Target, a bacterial TIR domain-containing protein: MAYSGVRRKVFISHYGVDRDAVRSFIDKWSSVFIAKEIGVYDEADFIDSNDSDYVMTRIRQDYLSDSTITIVLMGTCTHSRRYIDWEIKSSLRQGSYTPNGLIGIVLPNVKEAPHIPERFAANFSKTEDCYAQYHWAPTSEEQLGRWIEEAFESRTKKAYLINNSQTMWKYNRKCKHCGYTH

Starting design, a 64-residue minibinder: MTLEDFIKDMSEFQAEAYRFYYENGAEAFKQYMRDNPSGEEDFLVYEALLDDIQDDDEFKRLLQ

Predicted starting complex, target first:
């Protein structure tokens, strides 16, 4: 049955090596949400910046834009990428911003359980109430739609649970799967 | 819809988990998870998978 709920505007956070799987995900589920196109960051534009507020403002303005939900599409080495840390940190900012709802979804191109980005893990628990959701690939449009609506509601109902206190990552880190820093 | 139709677009890992659950049931799946740890953060990801399987109404219809 075709999805008939509200199509929320979703920012897709991903590692560039997973681009083909990410495009397939967006194409498959495009009836459920409006995907914000993700530009590739020019690392030179940010490589020497130590001003966390500047970087977070740039990401909010240029990439998150008018989205209300961030979906982190989890590939094998996604956890090691500083851009993912930056996008999550910007998504979870409060004060003059309503934070984006936060969902992690495992990409179908993985061979084993992926490692979780550190800032995402700070917001996800199976033993306590928490701000983020973590899921494997959806099996229906309605299931994905419910996840997105729950994340949308969390923006105001669960914002007090957000843990965004970790320092912004300065560098990419070693991928725990392959053992290299890419 | 067959099991293979249901899981055809999943990653191999997710598909194997769904097939295992289908063939062996929830209690066997929970024991398998406990017997095959891949790390603390990976175990949390396995728990999330179990919850997704148990909350999947379409998959539950296949279990009949």

The site is built around a short strand of the target, Tyr134 and His135, and the loop that follows through Trp136, Ala137 and Thr139. Around these lie loops bearing Pro108, Ala113, His115, Ile116, Phe124 and Lys126, and a helix bearing Gln143, Arg146 and Trp147. The binder meets this surface with its fourth helix, parts of its first two helices and the adjoining loops. All structures and effects on binding described here come from computation, not experiment.

Each mutant is compared with the parent, the best design up to that point.

## Mutant 1: Glu47Gln

Glu47Gln, in the binder's fourth helix, is predicted to strengthen binding. Glutamate and glutamine both rest against target Lys126, so the contacts do not explain the gain. The glutamate forms no salt bridge there, which may be why a neutral amide of similar size can replace it. This mutant becomes the parent.

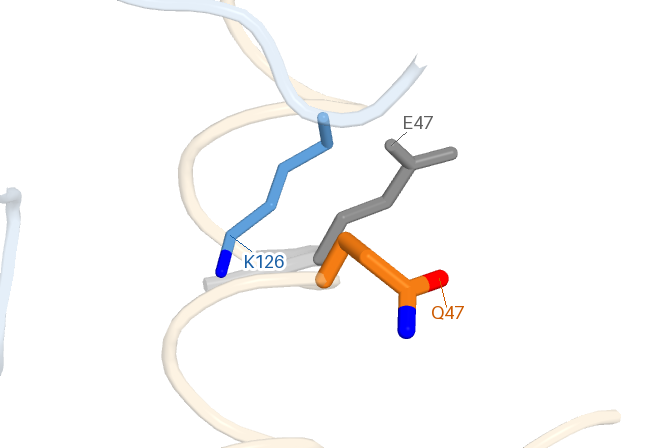
Glu47Gln beside target Lys126, with the old side chain in gray, the new one in orange and the target in blue. In every panel, a dashed line is a polar contact in that particular model; only those that persist from model to model count as bonds in the text.

## Mutant 2: Val45Glu

Val45Glu is predicted to weaken binding greatly. From the fourth helix, the valine nestles against target Ala113, Tyr134 and Trp136. Glutamate keeps the backbone hydrogen bond to Trp136 but no longer packs against that residue. A carboxylate is costly to strip of water, and this largely nonpolar patch probably offers little in return. The parent keeps Val45.

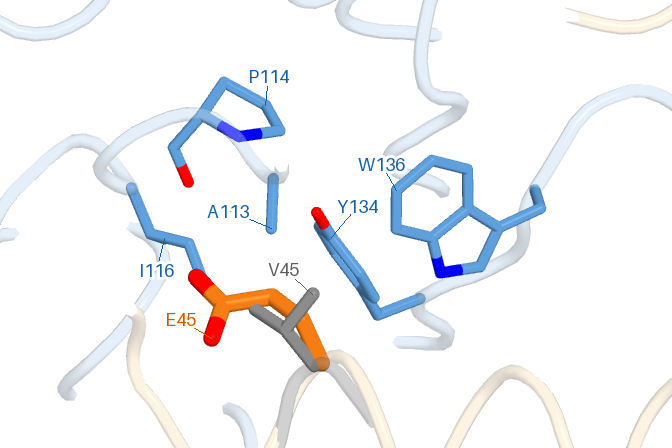
Val45Glu among target Ala113, Pro114, Ile116, Tyr134 and Trp136.

## Mutant 3: Phe13Glu and Asp56Ser

Together, Phe13Glu and Asp56Ser are expected to enhance affinity. In the second helix, Glu13 retains the phenylalanine's contacts with target Glu112 and Trp136 but gives up Ala113, which binder Tyr46 now touches. In the loop after the fourth helix, Ser56 preserves the hydrogen bond to target Thr139. Binder Asp55 gains a hydrogen bond to target Gln143, while binder Asp9 loses its salt bridge to target Lys28.

Removing a negative charge beside Asp55 may help this segment settle, although neither edit can be credited separately. Both are carried forward.

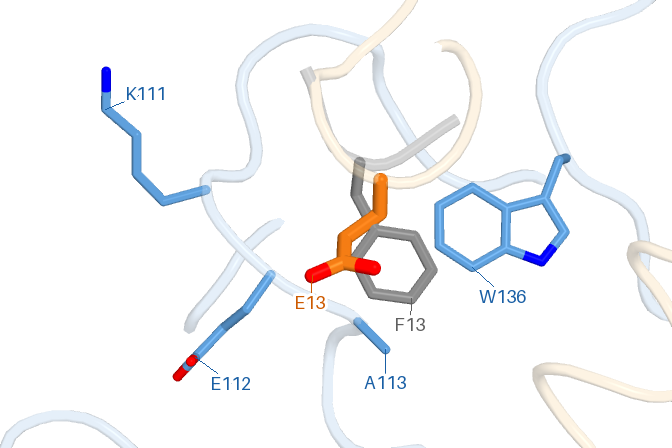
Phe13Glu near target Lys111, Glu112, Ala113 and Trp136.

## Mutant 4: Phe43Leu and Ser56Asp

Pairing Phe43Leu with the reversion Ser56Asp is predicted to diminish binding. Phe43, in the fourth helix, only grazes target Lys126 and Thr127, and leucine makes no lasting contact. Asp56 still hydrogen-bonds to target Thr139 but no longer packs against it. Nearby, binder Asp55 loses hydrogen bonds to target Gln143 and Arg146, and binder Asp52 parts from target Trp147.

The location of these losses suggests that serine suits position 56 better, though Phe43Leu may contribute. Neither edit is kept.

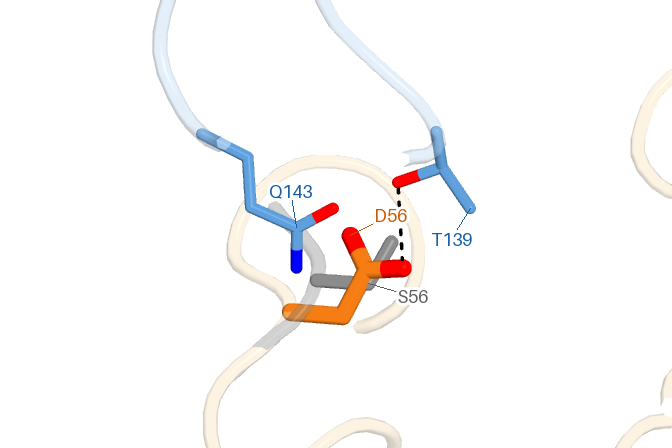
Ser56Asp with target Thr139 and Gln143.

## Mutant 5: Phe6Leu

In the first helix, Phe6Leu is predicted to be advantageous. Leucine lies against target Thr139, as phenylalanine does. Binder Tyr18 now reaches that threonine too, and the salt bridge between binder Asp9 and target Lys28 returns. The smaller hydrophobic side chain may let its neighbours approach more closely. Leu6 joins the parent.

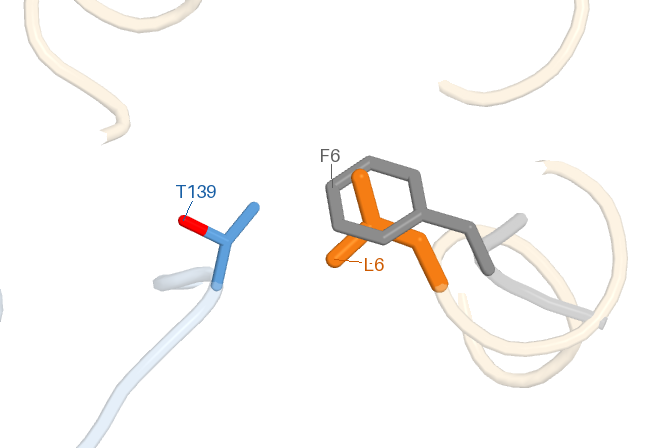
Phe6Leu next to target Thr139.

## Mutant 6: Ala48Val

Ala48Val is expected to reduce affinity. The alanine, in the fourth helix, touches target Tyr134, whereas valine also reaches Phe124, Lys126, His135 and Trp136. Binder Val45 picks up target Ala113, but binder Glu41 loses its packing and hydrogen bond with target Ile116, and binder Leu44 leaves target Ser125.

The branched side chain probably acts as a wedge, gaining local contact while displacing the helix. Valine also favors helices less than alanine does. Ala48 stays.

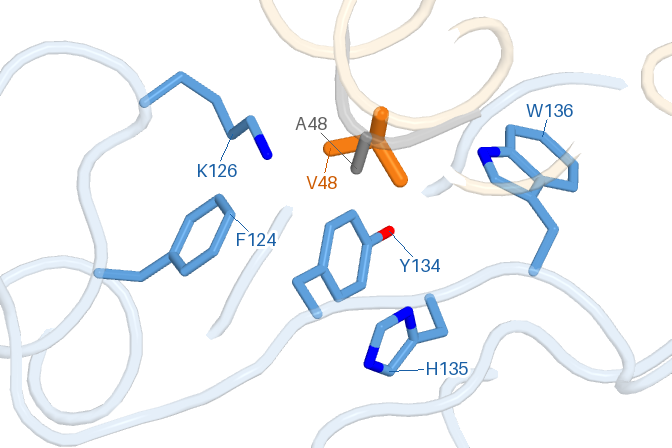
Ala48Val among target Phe124, Lys126, Tyr134, His135 and Trp136.

## Mutant 7: Phe20Tyr and Ala48Val

The combination of Phe20Tyr and Ala48Val is predicted to be damaging. Neither aromatic residue at position 20, in the second helix, engages the target steadily. Val48 again spreads beyond target Tyr134, while binder Glu41 loses its hydrogen bond to target His135, and contacts with target Ser125 and Trp147 lapse. The outcome resembles that of Ala48Val alone, so the valine is the likely cause. Both edits are dropped.

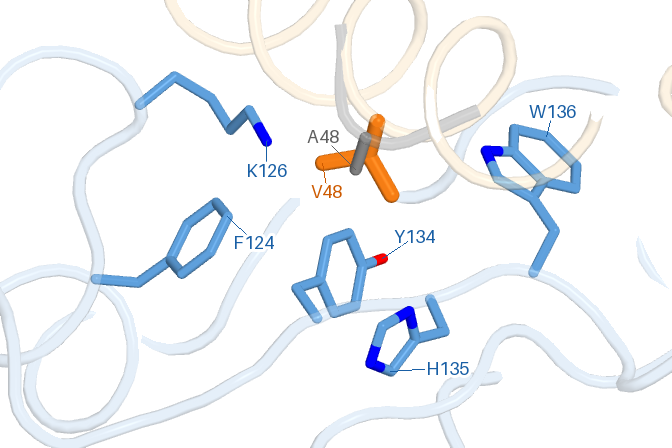
Ala48Val in the double mutant, with target Phe124, Lys126, Tyr134, His135 and Trp136.

## Mutant 8: Met10Phe

Met10Phe is predicted to be tolerated, with binding essentially unchanged. The methionine, in the loop between the first two helices, brushes target Pro108 and Thr139, while phenylalanine leans on Ala137. One modest hydrophobic contact seems to substitute for another, and the parent retains Met10.

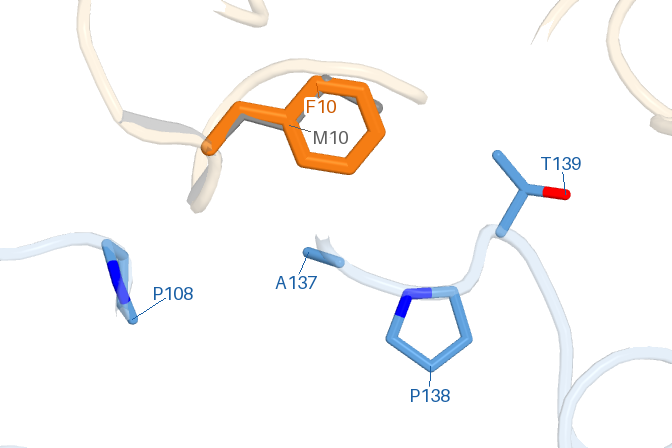
Met10Phe near target Pro108, Ala137, Pro138 and Thr139.

## Mutant 9: Leu44Ile

The conservative edit Leu44Ile is predicted to weaken binding. Leucine extends from the fourth helix across target Phe124, Ser125 and Lys126, but isoleucine meets only Phe124. The two are the same size, so shape is the probable cause: branching closer to the backbone leaves less bulk at the tip to cover this loop. The edit is discarded.

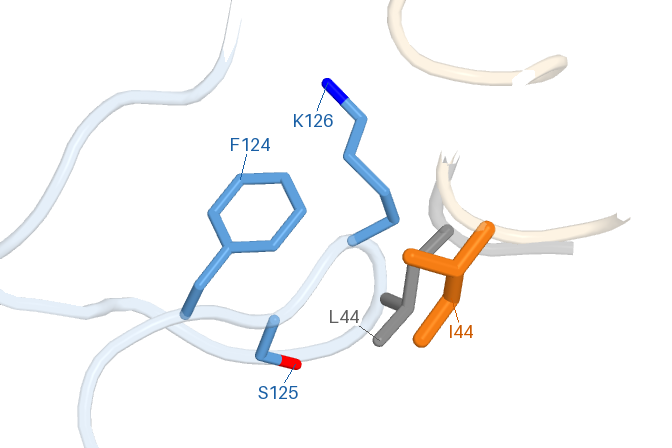
Leu44Ile alongside target Phe124, Ser125 and Lys126.

## Mutant 10: Asp5Glu

Asp5Glu is expected to leave affinity about the same. Neither side chain at this first-helix position has a persistent partner on the target, and the negative charge is conserved. The parent is unchanged.

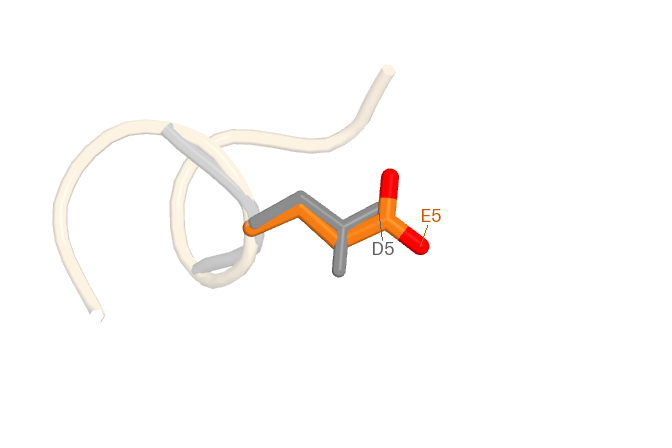
Asp5Glu, with no target residue close enough to be drawn.

## Mutant 11: Gln54Lys

Near the end of the fourth helix, Gln54Lys is predicted to diminish binding. Neither residue holds a contact with the target, so the interface offers no direct explanation. The added positive charge could act at a distance or within the binder. Gln54 is retained.

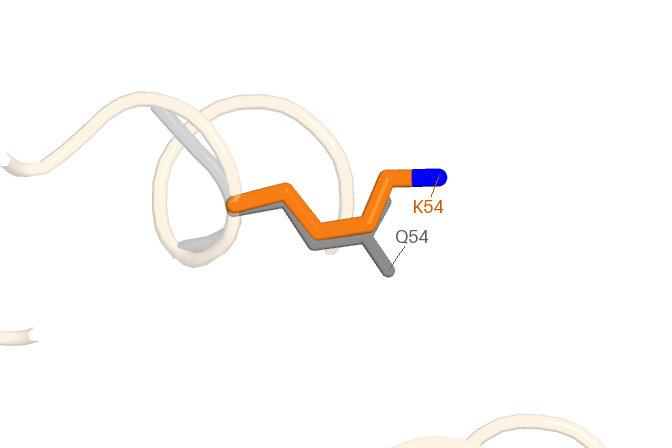
Gln54Lys, with no target residue near enough to show.

## Mutant 12: Ser11Trp

Ser11Trp is predicted to be severely damaging. The small serine, in the loop before the second helix, sits against target Pro108. With tryptophan, the binder cannot be placed reliably on the target, so its new contacts are unknown. The indole may be too large for the space, or the loop may depend on serine for its shape. The parent keeps Ser11.

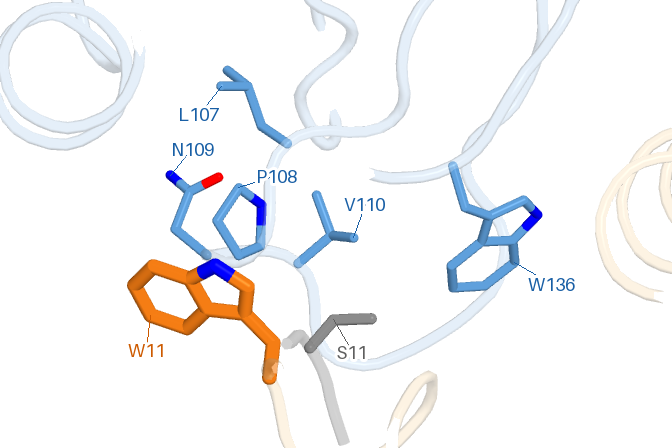
Ser11Trp with target Leu107, Pro108, Asn109, Val110 and Trp136.

## Mutant 13: Asp42Ala and Ala48Val

Asp42Ala with Ala48Val is expected to reduce affinity sharply. In the parent's fourth helix, Asp42 has no stable target contact and Ala48 touches target Tyr134. The mutant yields no trustworthy arrangement of the complex. Because the predicted loss exceeds that of Ala48Val alone, Asp42 may have an indirect role, perhaps stabilizing the start of its helix, but it is not tested separately. Neither edit is adopted.

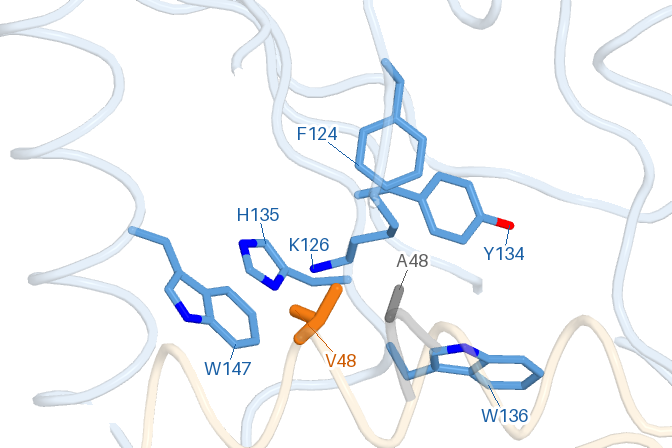
Ala48Val, with the mutant laid onto the parent's pose, near target Phe124, Lys126, Tyr134, His135, Trp136 and Trp147.

## Mutant 14: Ser56Ala

Ser56Ala is predicted to weaken binding drastically. The serine touches target Thr139 and hydrogen-bonds to it, whereas the alanine mutant's position on the target is uncertain. Alanine lacks only the hydroxyl, and both serine and aspartate form the bond to Thr139, so a polar link here probably helps anchor the binder. Ser56 remains.

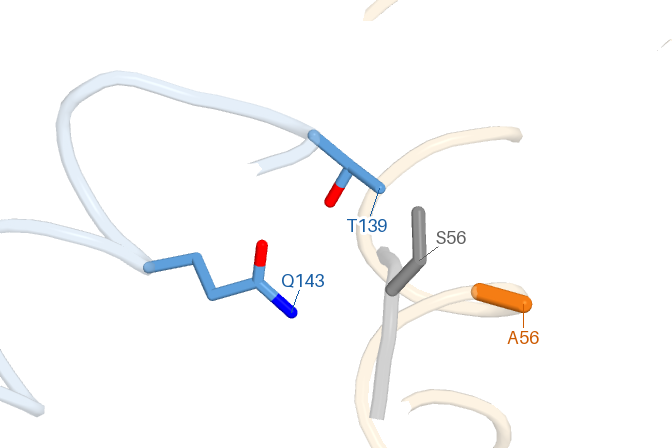
Ser56Ala beside target Thr139 and Gln143.

## Mutant 15: Val45Glu and Ala48Val

Combining Val45Glu and Ala48Val is predicted to diminish binding greatly. Glu45 touches target Ala113 and gains a hydrogen bond to Tyr134, but gives up the valine's contacts with Ile116 and Trp136, including the backbone hydrogen bond. Val48 again presses on the residues around Tyr134, while binder Glu41, Leu44 and Asp52 lose packing against target Ile116, Ser125 and Trp147, respectively. Each edit is unfavorable alone, and the new hydrogen bond apparently cannot compensate. Both are rejected.

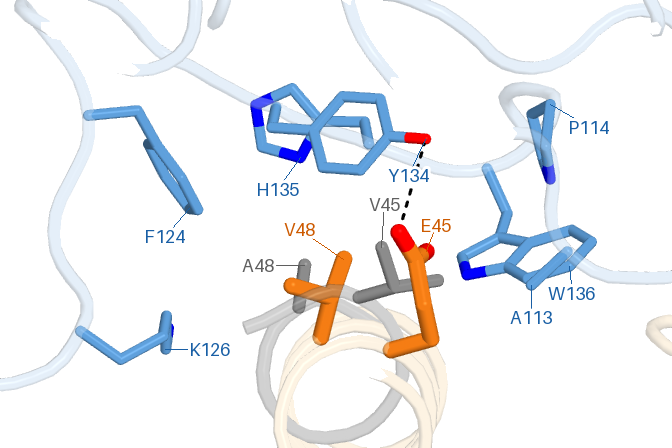
Val45Glu and Ala48Val amid target Ala113, Pro114, Phe124, Lys126, Tyr134, His135 and Trp136.

## The resulting design

The best design is mutant 5, which carries Phe6Leu, Phe13Glu, Glu47Gln and Asp56Ser. It is predicted to bind far better than the starting design, and its interface is modelled with confidence.

Final sequence: MTLEDLIKDMSEEQAEAYRFYYENGAEAFKQYMRDNPSGEEDFLVYQALLDDIQDSDEFKRLLQ

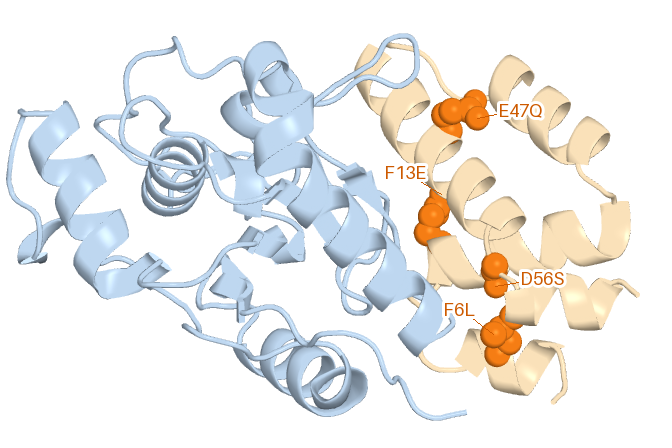
The final complex, with the target in pale blue, the binder in pale orange and the side chains that differ from the start as orange spheres.

## What the target asks of a binder

The predictions favor a closely fitted nonpolar face on the binder's fourth helix: leucine at 44 across target Phe124 to Lys126, valine at 45 against Ile116, Tyr134 and Trp136, and a small alanine at 48 over Tyr134. Binder Leu49 and Gln14, neither of them varied, also cover target Trp136.

Polar contacts flank this face. Binder Glu41, Asp51, Asp52 and Asp55, also unvaried, engage target His115, Lys126, His135 and Arg146, respectively. Binder position 56 appears to need a hydrogen-bonding side chain for target Thr139, with serine the best supported. Elsewhere on the binder, the predictions prefer leucine to phenylalanine at 6 and glutamine to glutamate at 47, while glutamate at 13 is supported only together with Ser56.

They argue against a negative charge at 45, β-branched replacements at 44 or 48, a bulky residue in place of Ser11 and alanine at 56. Lysine at 54 and possibly the loss of Asp42 are also unfavorable, although neither position steadily touches the target. On this surface, predicted binding appears to depend more on keeping the whole helix seated than on extending the reach of any one side chain.